Q: What is the target?

A: It is the bacterial UPF0235 protein E6K30_02105, or possibly one domain of it. All structures and binding outcomes here are computed, not measured.

Q: The target sequence is: MSGPPRFIEVKVRPGSRESALRQDASGAWSAELRSPPADGKANAELIGLVAKRFGCPKAAISIKRGASSRLKLLQIESP

The starting antibody Fv is: VH: QVQLVQSGAEVKKPGASVKVSCKASGYTPRLPGAHWVRQAPGQGLEWMGYIFAEFGLIKYNEKFRGKATMTSDTSASTAYMELSSLRSDDTAVYYCARQTFEILGFAYWGQGTTVTVSS VL: DIVMTQSPSTLSASVGDRVTITCKASQDVYDDLAWYQQKPGKAPKLLISDASTLQSGVPSRFSGSGSGTEFTLTISSLQPDDFATYFCQQLWAWPWTFGQGTKLEIK

This is the structural model for those sequences.
């Protein structure tokens, strides 16, 4: 049996000049997203950044809370 | 330049087990976890699973659940895969592979470990 | 599981030819598609990521195109070093899956 699913909270800033996922010294995650906050484009961009950072397929990543919020809870599925 | 160096070829009898290692050597920037890929003789590539121990992620292809066990020793930059209850159809080359944080794709591959299972 | 189907399975060509290898996904994989080259006795080498992004050190005669369910690897002018087996791989969903391979042989 694989380990439990992983969750991360990410503070997002849509409409930015950059597309980047960062972790600060305290361990807190933040993301700058070029996409606007509406119509799911920012969420899709965030999922792509997380996929690359953690080496997971995009399909394994879902937003569990805060879909319309600047603080988002993401789940990375584990087997 | 990252190099992935795997343990040497193995010849085993049915019912035995084998543990393959994959050590990252050279300049080793932080990478996501390690993948294992198998290639049976004259066949294509099959993804077996993924371990990213620093984040507690382990994912097995269901085809290999119960056959393969992946572990890692992050302090030694080494990933392991153990195959249990070996059968002749487990004969294959087993690769470790890793991506970078910028690319979804296997930028780095070990040289492969040939496991031969014969009576 | 997402099935990746390559065509042709074997391709005979001459130096200087333009060759095209296709890869079809059983469902939408967006742009999450990689191409690899493998020579006998060696590990695969990543050529292209994200369907069309050429990897560093890969000759510009290689290009990738497509999205969604249909993808193409093109070699614009075949060189002797290009005779190998080529694999596509989808990275959209676990389990990650490869095409069955296309063996490119000298005519």
């Amino acid at each position: 049996m694989s380990g439990p699913p992983r969750f991360i909270e990410v503070k997002v800033r849509p409409g930015s000049r950059e597309s980047a996922l960062r972790q600060d010294a305290s361990g807190a995650w933040s993301a700058e997203l070029r996409s606007p906050p509406a119509d799911g484009k920012a969420n899709a961009e965030l999922i792509g950044l997380v996929a690359k950072r953690f080496g997971c397929p995009k399909a394994a990543i879902s937003i569990k809370r805060g879909a319309s919020s600047r603080l988002k809870l993401l789940q990375i599925e584990s087997p | 330049q990252v190099q992935l160096v795997q343990s040497g070829a193995e010849v085993k009898k049915p019912g035995a087990s084998v543990k393959v290692s994959c050590k990252a050597s050279g300049y080793t920037p932080r990478l996501p976890g390690a993948h294992w890929v198998r290639q049976a003789p004259g066949q294509g590539l099959e993804w077996m699973g993924y371990i990213f121990a620093e984040f507690g992620l382990i994912k097995y292809n269901e085809k290999f659940r119960g056959k393969a066990t992946m572990t890692s020793d992050t302090s030694a930059s080494t990933a392991y895969m153990e195959l249990s209850s070996l059968r002749s159809d487990d004969t294959a080359v087993y690769y470790c592979a890793r991506q970078t944080f910028e690319i979804l794709g296997f930028a780095y591959w070990g040289q492969g470990t040939t496991v031969t299972v014969s009576s | 599981d997402i099935v990746m189907t390559q065509s042709p399975s074997t391709l005979s060509a001459s130096v200087g030819d333009r060759v095209t290898i296709t890869c079809k996904a059983s469902q939408d994989v967006y742009d999450d598609l990689a191409w690899y080259q493998q020579k006998p006795g060696k590990a695969p080498k990543l050529l292209i990521s994200d369907a069309s992004t050429l990897q560093s050190g890969v000759p510009s005669r290689f290009s990738g195109s497509g999205s969604g369910t249909e993808f193409t690897l093109t070699i614009s002018s075949l060189q002797p070093d290009d005779f190998a087996t080529y694999f596509c791989q989808q990275l959209w969903a676990w389990p990650w899956t490869f095409g069955q391979g296309t063996k490119l042989e000298i005519k």

Where is the site?

A: It centres on Ala51 to Ala60, where a short loop, Gly55 to Pro57, links helical segments. Target residues have no prefix, while H: and L: mark the antibody's heavy and light chains, each numbered sequentially.

Q: Trial 1 combines H:proline 32 to glycine, H:phenylalanine 101 to tyrosine and L:alanine 93 to leucine. H:Pro32 grazes Lys52 through Gly55, H:Phe101 rests on Arg53, and L:Ala93 brushes Pro57 and Ala59. Is the change favourable?

A: No, it is predicted to be unfavourable, so the start remains the current lead. The antibody docks differently, with H:Tyr101 hydrogen-bonding to Glu9 and Ser69, and neither other new residue in steady contact. No single mutation can be blamed.

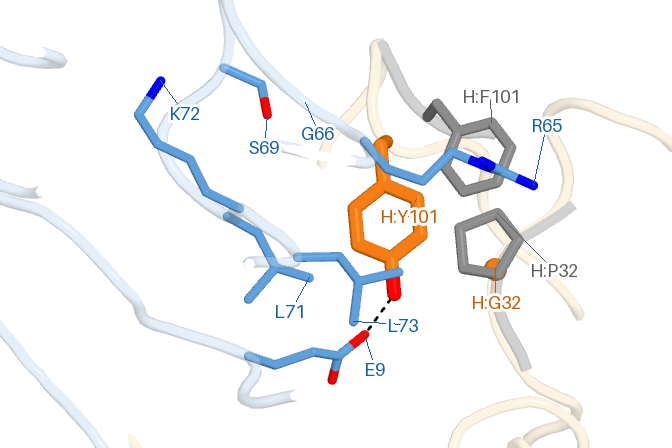
H:proline 32 to glycine and H:phenylalanine 101 to tyrosine are overlaid in the variant's pose, old side chains gray and new orange, with target residues including Glu9, Arg65 and Ser69 blue. These views use one predicted model apiece and draw its polar contacts as dashes; some don't hold up in repeat predictions, and the text doesn't count them.

Q: Trial 2 combines H:glutamine 99 to tryptophan, H:phenylalanine 101 to tyrosine and L:leucine 91 to asparagine. H:Gln99 lies against Gly55, H:Phe101 against Arg53, and L:Leu91 grazes Pro57 and Lys58. What happens to the interaction?

A: It is predicted to loosen greatly. No reliable pose emerges, so contacts cannot explain why.

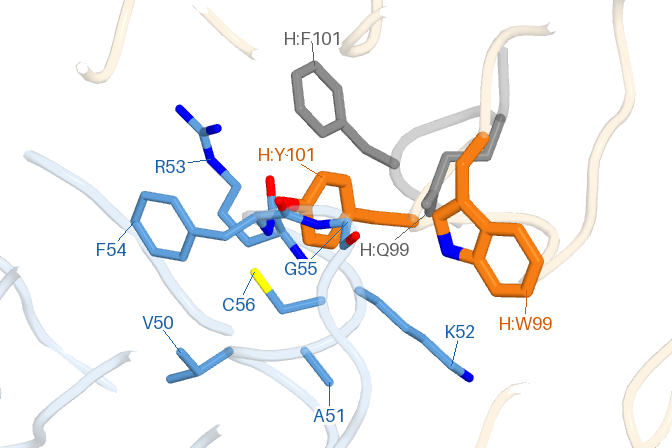
H:glutamine 99 to tryptophan and H:phenylalanine 101 to tyrosine are overlaid on the earlier pose beside Val50 through Cys56.

Q: Trial 3 is L:tryptophan 96 to leucine, replacing a ring that covers Gly55, Cys56 and Pro57. This would impair recognition: true?

A: Not true; predicted recognition improves, and this becomes the current lead. L:Leu96 only brushes Pro57, while H:Phe55 trades packing against Arg6 for Arg53. A smaller side chain may let the target loop settle better.

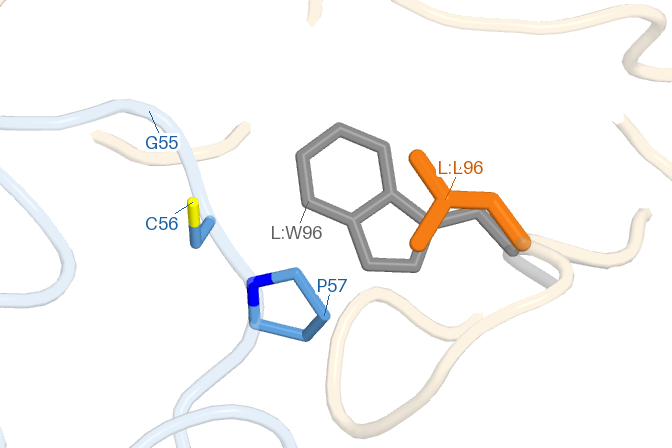
L:tryptophan 96 to leucine is shown with Gly55, Cys56 and Pro57.

Q: Trial 4 is H:tyrosine 50 to threonine. H:Tyr50 hydrogen-bonds to the Phe54 backbone and leans on Gly55. Before I order it, does it hurt binding?

A: Yes, predicted binding suffers badly, with no dependable pose. Threonine is probably too short to supply those contacts.

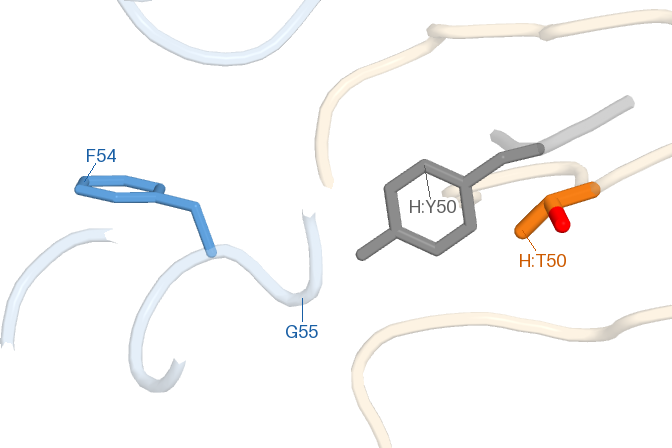
H:tyrosine 50 to threonine is shown with Phe54 and Gly55.

Q: Trial 5 is H:glutamine 99 to tyrosine, at the contact with Gly55. Is that favourable?

A: Yes, the prediction is favourable, and the mutation joins the current lead. H:Tyr99 still meets Gly55. H:Pro32 now presses against Arg53 and Phe54, and H:Gly33 forms a backbone-to-backbone hydrogen bond with Phe54, though H:Phe55 leaves Arg53. A flat ring may suit the backbone that glycine leaves exposed.

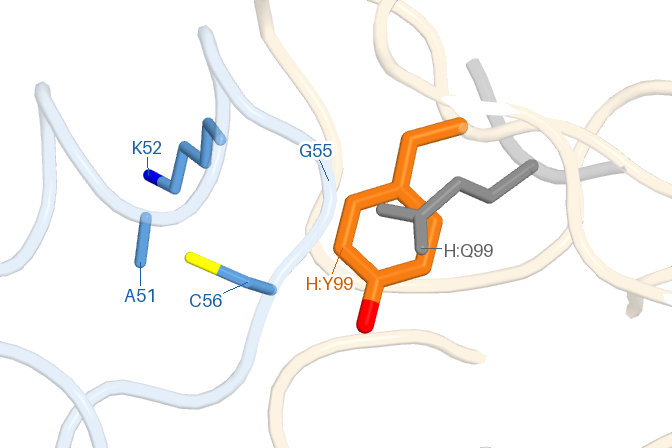
H:glutamine 99 to tyrosine is shown with Ala51, Lys52, Gly55 and Cys56.

Q: Trial 6 is H:phenylalanine 55 to tyrosine. H:Phe55 sits against Trp29 and Phe54, and its backbone hydrogen-bonds to Arg6. What does this do to the interaction?

A: It loosens the modelled interaction sharply. The pose shifts, taking H:Tyr55 to Phe7, Lys64 and Leu73 with a hydrogen bond to Arg65, and the contacts just gained by H:Pro32 and H:Gly33 disappear. The added hydroxyl may fit poorly in the original aromatic patch.

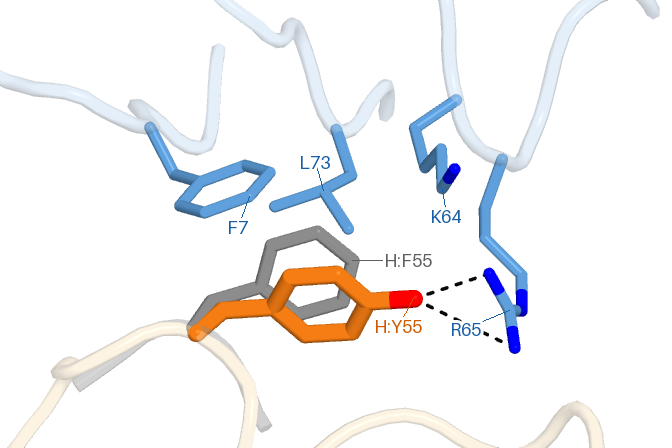
H:phenylalanine 55 to tyrosine is overlaid in the variant's pose with Phe7, Lys64, Arg65 and Leu73.

Q: Trial 7 combines H:proline 32 to arginine, H:glycine 56 to asparagine and L:leucine 91 to isoleucine. H:Pro32 contacts Arg53 and Phe54, H:Gly56 skims Arg6, and L:Leu91 skims Pro57 and Lys58. Recognition would be impaired: true?

A: True, and the predicted loss is large. H:Arg32 keeps the packing and hydrogen-bonds to the Arg53 backbone, but brings like charges together. H:Asn56 has no stable contact, and L:Ile91 stays marginal. The H:Gly33 bond and the H:Phe101 contact with Arg53 are lost. Repulsion may contribute, though its effect is not isolated.

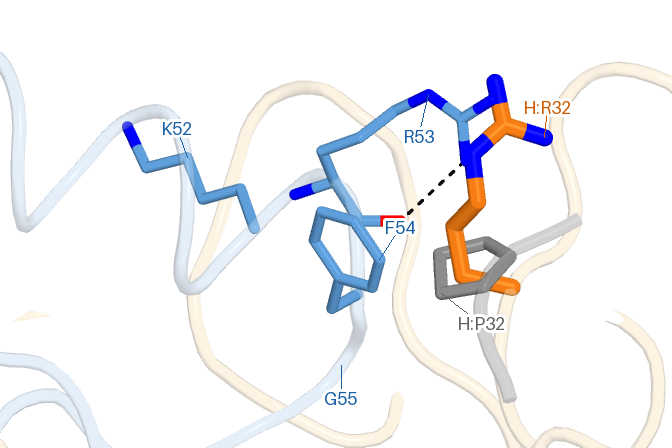
H:proline 32 to arginine is shown with Lys52 through Gly55.

Q: Trial 8 is L:aspartate 32 to tyrosine. L:Asp32 forms a salt bridge with Lys58. Before it goes on the order sheet, does it hurt?

A: Yes, binding is expected to suffer. In a different pose, L:Tyr32 meets Lys11 and Arg70 and hydrogen-bonds to the Val12 backbone. The charge pair probably helps hold the original orientation.

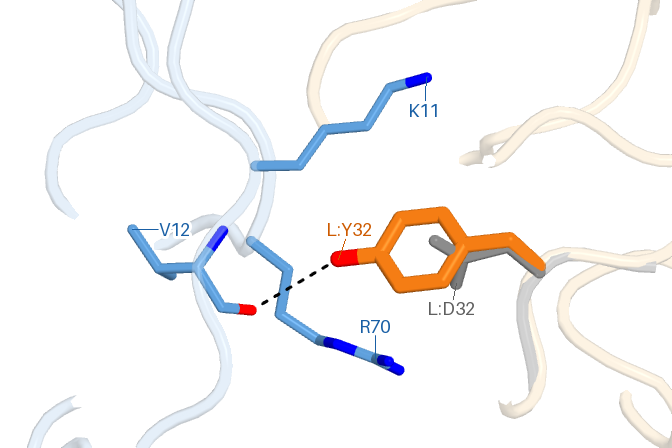
L:aspartate 32 to tyrosine is overlaid in the variant's pose with Lys11, Val12 and Arg70.

Q: Trial 9 is L:leucine 91 to methionine, where leucine lightly touches Pro57 and Lys58. Is this a favourable change?

A: No, it is computed to be strongly unfavourable. L:Met91 makes the same faint contacts, so they do not explain the drop.

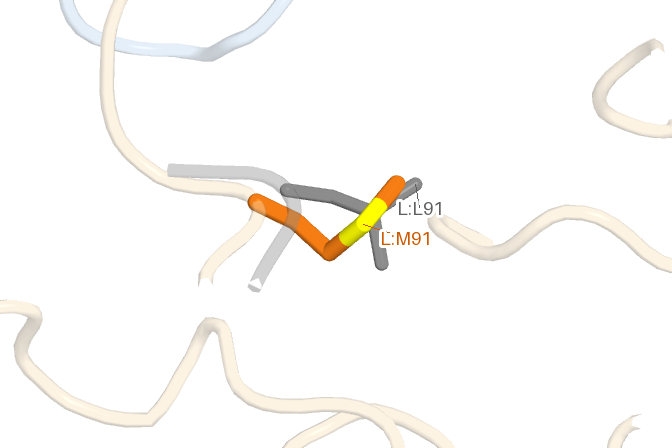
L:leucine 91 to methionine is shown with no target residue near enough to draw.

Q: Trial 10 combines H:proline 32 to glycine, H:phenylalanine 52 to asparagine and H:phenylalanine 101 to tyrosine. H:Pro32 touches Arg53 and Phe54, H:Phe52 touches Phe54, and H:Phe101 touches Arg53. How does the interaction respond?

A: It is predicted to tighten, and all three enter the current lead. H:Gly32 makes no lasting contact, but H:Asn52 hydrogen-bonds to the Phe54 backbone, and H:Tyr101 adds a hydrogen bond to its Arg53 packing. Arg53 also gains a salt bridge from H:Glu54 and contact with H:Phe55, while H:Tyr99 bonds to the Lys52 backbone. Hydrogen bonds from H:Gly33 and H:His35 go, as does H:Leu57's contact with Arg6.

The richer network around Arg53 may explain the gain, but credit belongs to the set. Two of these mutations also appear in trial 1, so context seems to matter.

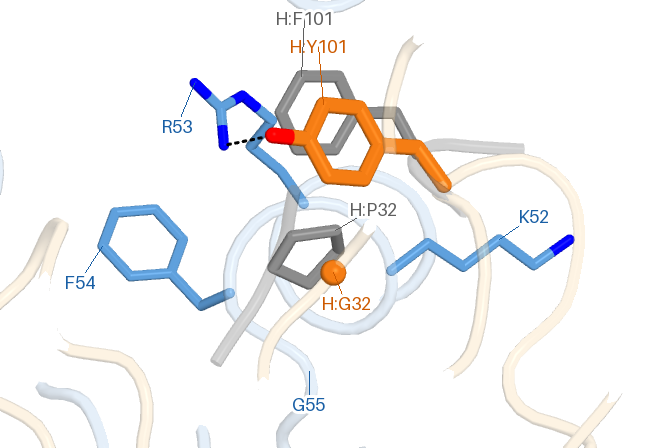
H:proline 32 to glycine and H:phenylalanine 101 to tyrosine are shown with Lys52 through Gly55.

Q: Trial 11 combines H:tyrosine 50 to asparagine, H:phenylalanine 55 to tyrosine and H:tyrosine 101 to arginine. H:Tyr50 engages Phe54 and Gly55, H:Phe55 meets Trp29, Arg53 and Phe54, and H:Tyr101 bonds to Arg53. Is it true that recognition would be impaired?

A: True, predicted recognition falls steeply. H:Asn50 scarcely reaches its partners, and H:Arg101 puts positive charge beside Arg53. H:Tyr55 hydrogen-bonds to Arg53 and Arg6, and H:His35 regains its bond, but H:Tyr99 loses its bonds to the target backbone. Lost contacts and repulsion plausibly act together.

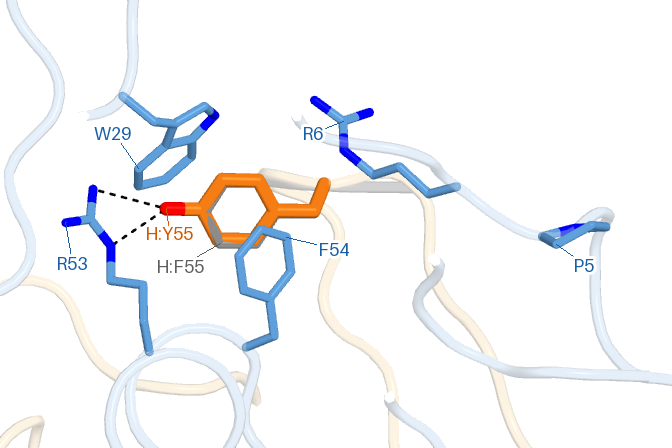
H:phenylalanine 55 to tyrosine is shown with Arg6, Trp29, Arg53 and Phe54.

Q: Trial 12 is H:tyrosine 99 to asparagine. H:Tyr99 covers Gly55 and hydrogen-bonds to the Lys52 and Gly55 backbones. If I order it, does binding suffer?

A: Yes, severely in the prediction, and the pose is uncertain. Asparagine, like the original glutamine, is polar but lacks the ring that seems useful here.

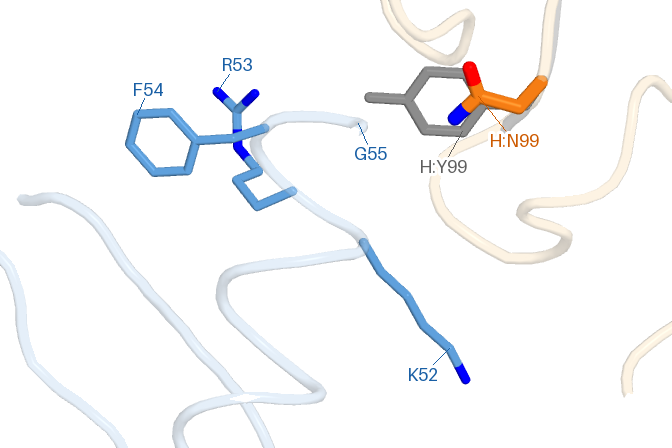
H:tyrosine 99 to asparagine is overlaid on the earlier pose with Lys52 through Gly55.

Q: Trial 13 is L:leucine 96 to asparagine. L:Leu96 now has no consistent target contact. Is the swap favourable?

A: No, it is predicted to be highly unfavourable, without a trustworthy pose. Since leucine also beats tryptophan, a medium-sized hydrophobic residue may best support the antibody's own loops.

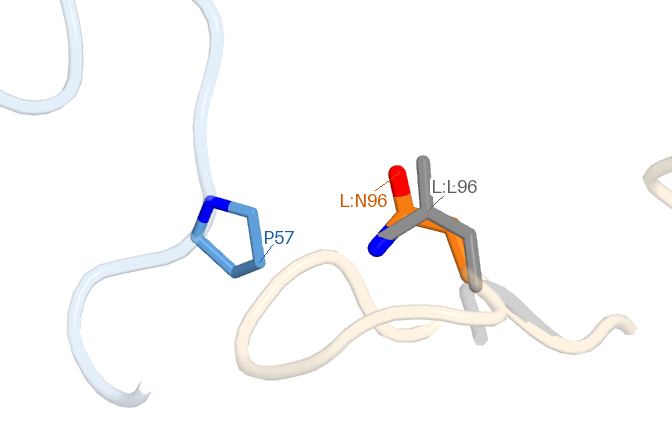
L:leucine 96 to asparagine is overlaid on the earlier pose with Pro57.

Q: Trial 14 is H:leucine 57 to asparagine. H:Leu57 rests against Phe54. What does that do to the interaction?

A: The computed interaction becomes far looser, with no settled pose. A polar amide probably replaces that hydrophobic contact poorly.

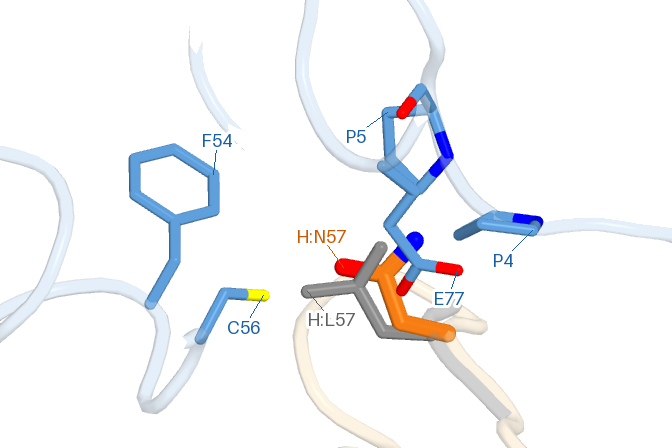
H:leucine 57 to asparagine is overlaid on the earlier pose with Pro5, Phe54 and Glu77.

Q: Trial 15 is H:leucine 57 to valine, at the same Phe54 contact. It would impair recognition: true?

A: True, modelled recognition is much poorer, again without a reliable pose. Valine is hydrophobic but shorter, so leucine's reach and shape probably matter too.

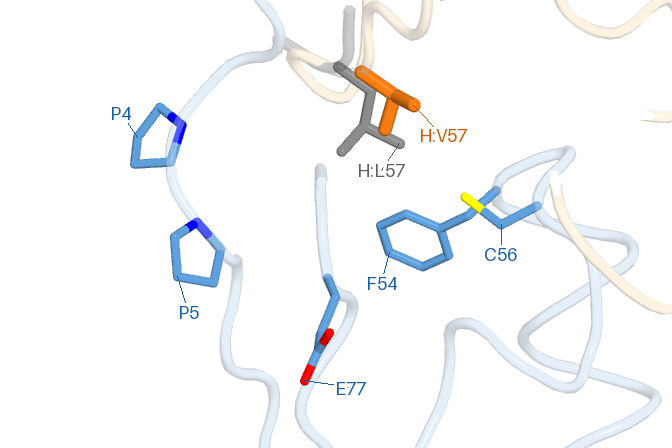
H:leucine 57 to valine is shown with Pro5, Phe54 and Glu77.

Q: Which design ranks best overall?

A: The trial 10 design, which also carries the mutations from trials 3 and 5. Its interface is confidently modelled, and its predicted binding is far better than the start's.

Its sequence is: VH: QVQLVQSGAEVKKPGASVKVSCKASGYTPRLGGAHWVRQAPGQGLEWMGYINAEFGLIKYNEKFRGKATMTSDTSASTAYMELSSLRSDDTAVYYCARYTYEILGFAYWGQGTTVTVSS VL: DIVMTQSPSTLSASVGDRVTITCKASQDVYDDLAWYQQKPGKAPKLLISDASTLQSGVPSRFSGSGSGTEFTLTISSLQPDDFATYFCQQLWAWPLTFGQGTKLEIK

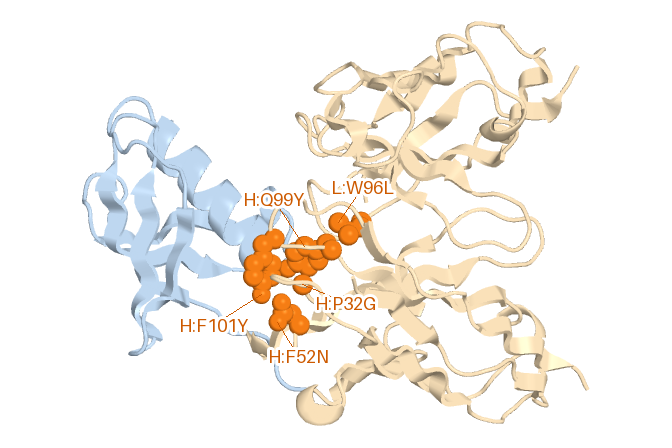
The whole complex shows the target in pale blue and the antibody in pale orange, with side chains that differ from the start as orange spheres.

Q: What does this target want from a binder?

A: The predictions favour hydrogen bonds to the backbone from Lys52 to Gly55, supplied by H:Tyr50, H:Tyr99 and H:Asn52, the last supported only alongside H:Gly32 and H:Tyr101. They favour acidic or hydrogen-bonding partners for the basic residues: H:Glu54 and H:Tyr101 at Arg53, and L:Asp32 at Lys58. Hydrophobic packing completes the site, with H:Phe55 and H:Leu57 on Phe54, and the unvaried H:Leu104, L:Trp92 and L:Trp94 along Ala51 to Ala59.

They also favour leucine at L:91 and L:96, despite little direct contact. They disfavour shorter side chains at H:50, H:57 and H:99, a hydroxyl at H:55 and, judging only from combined mutations, positive charge beside Arg53.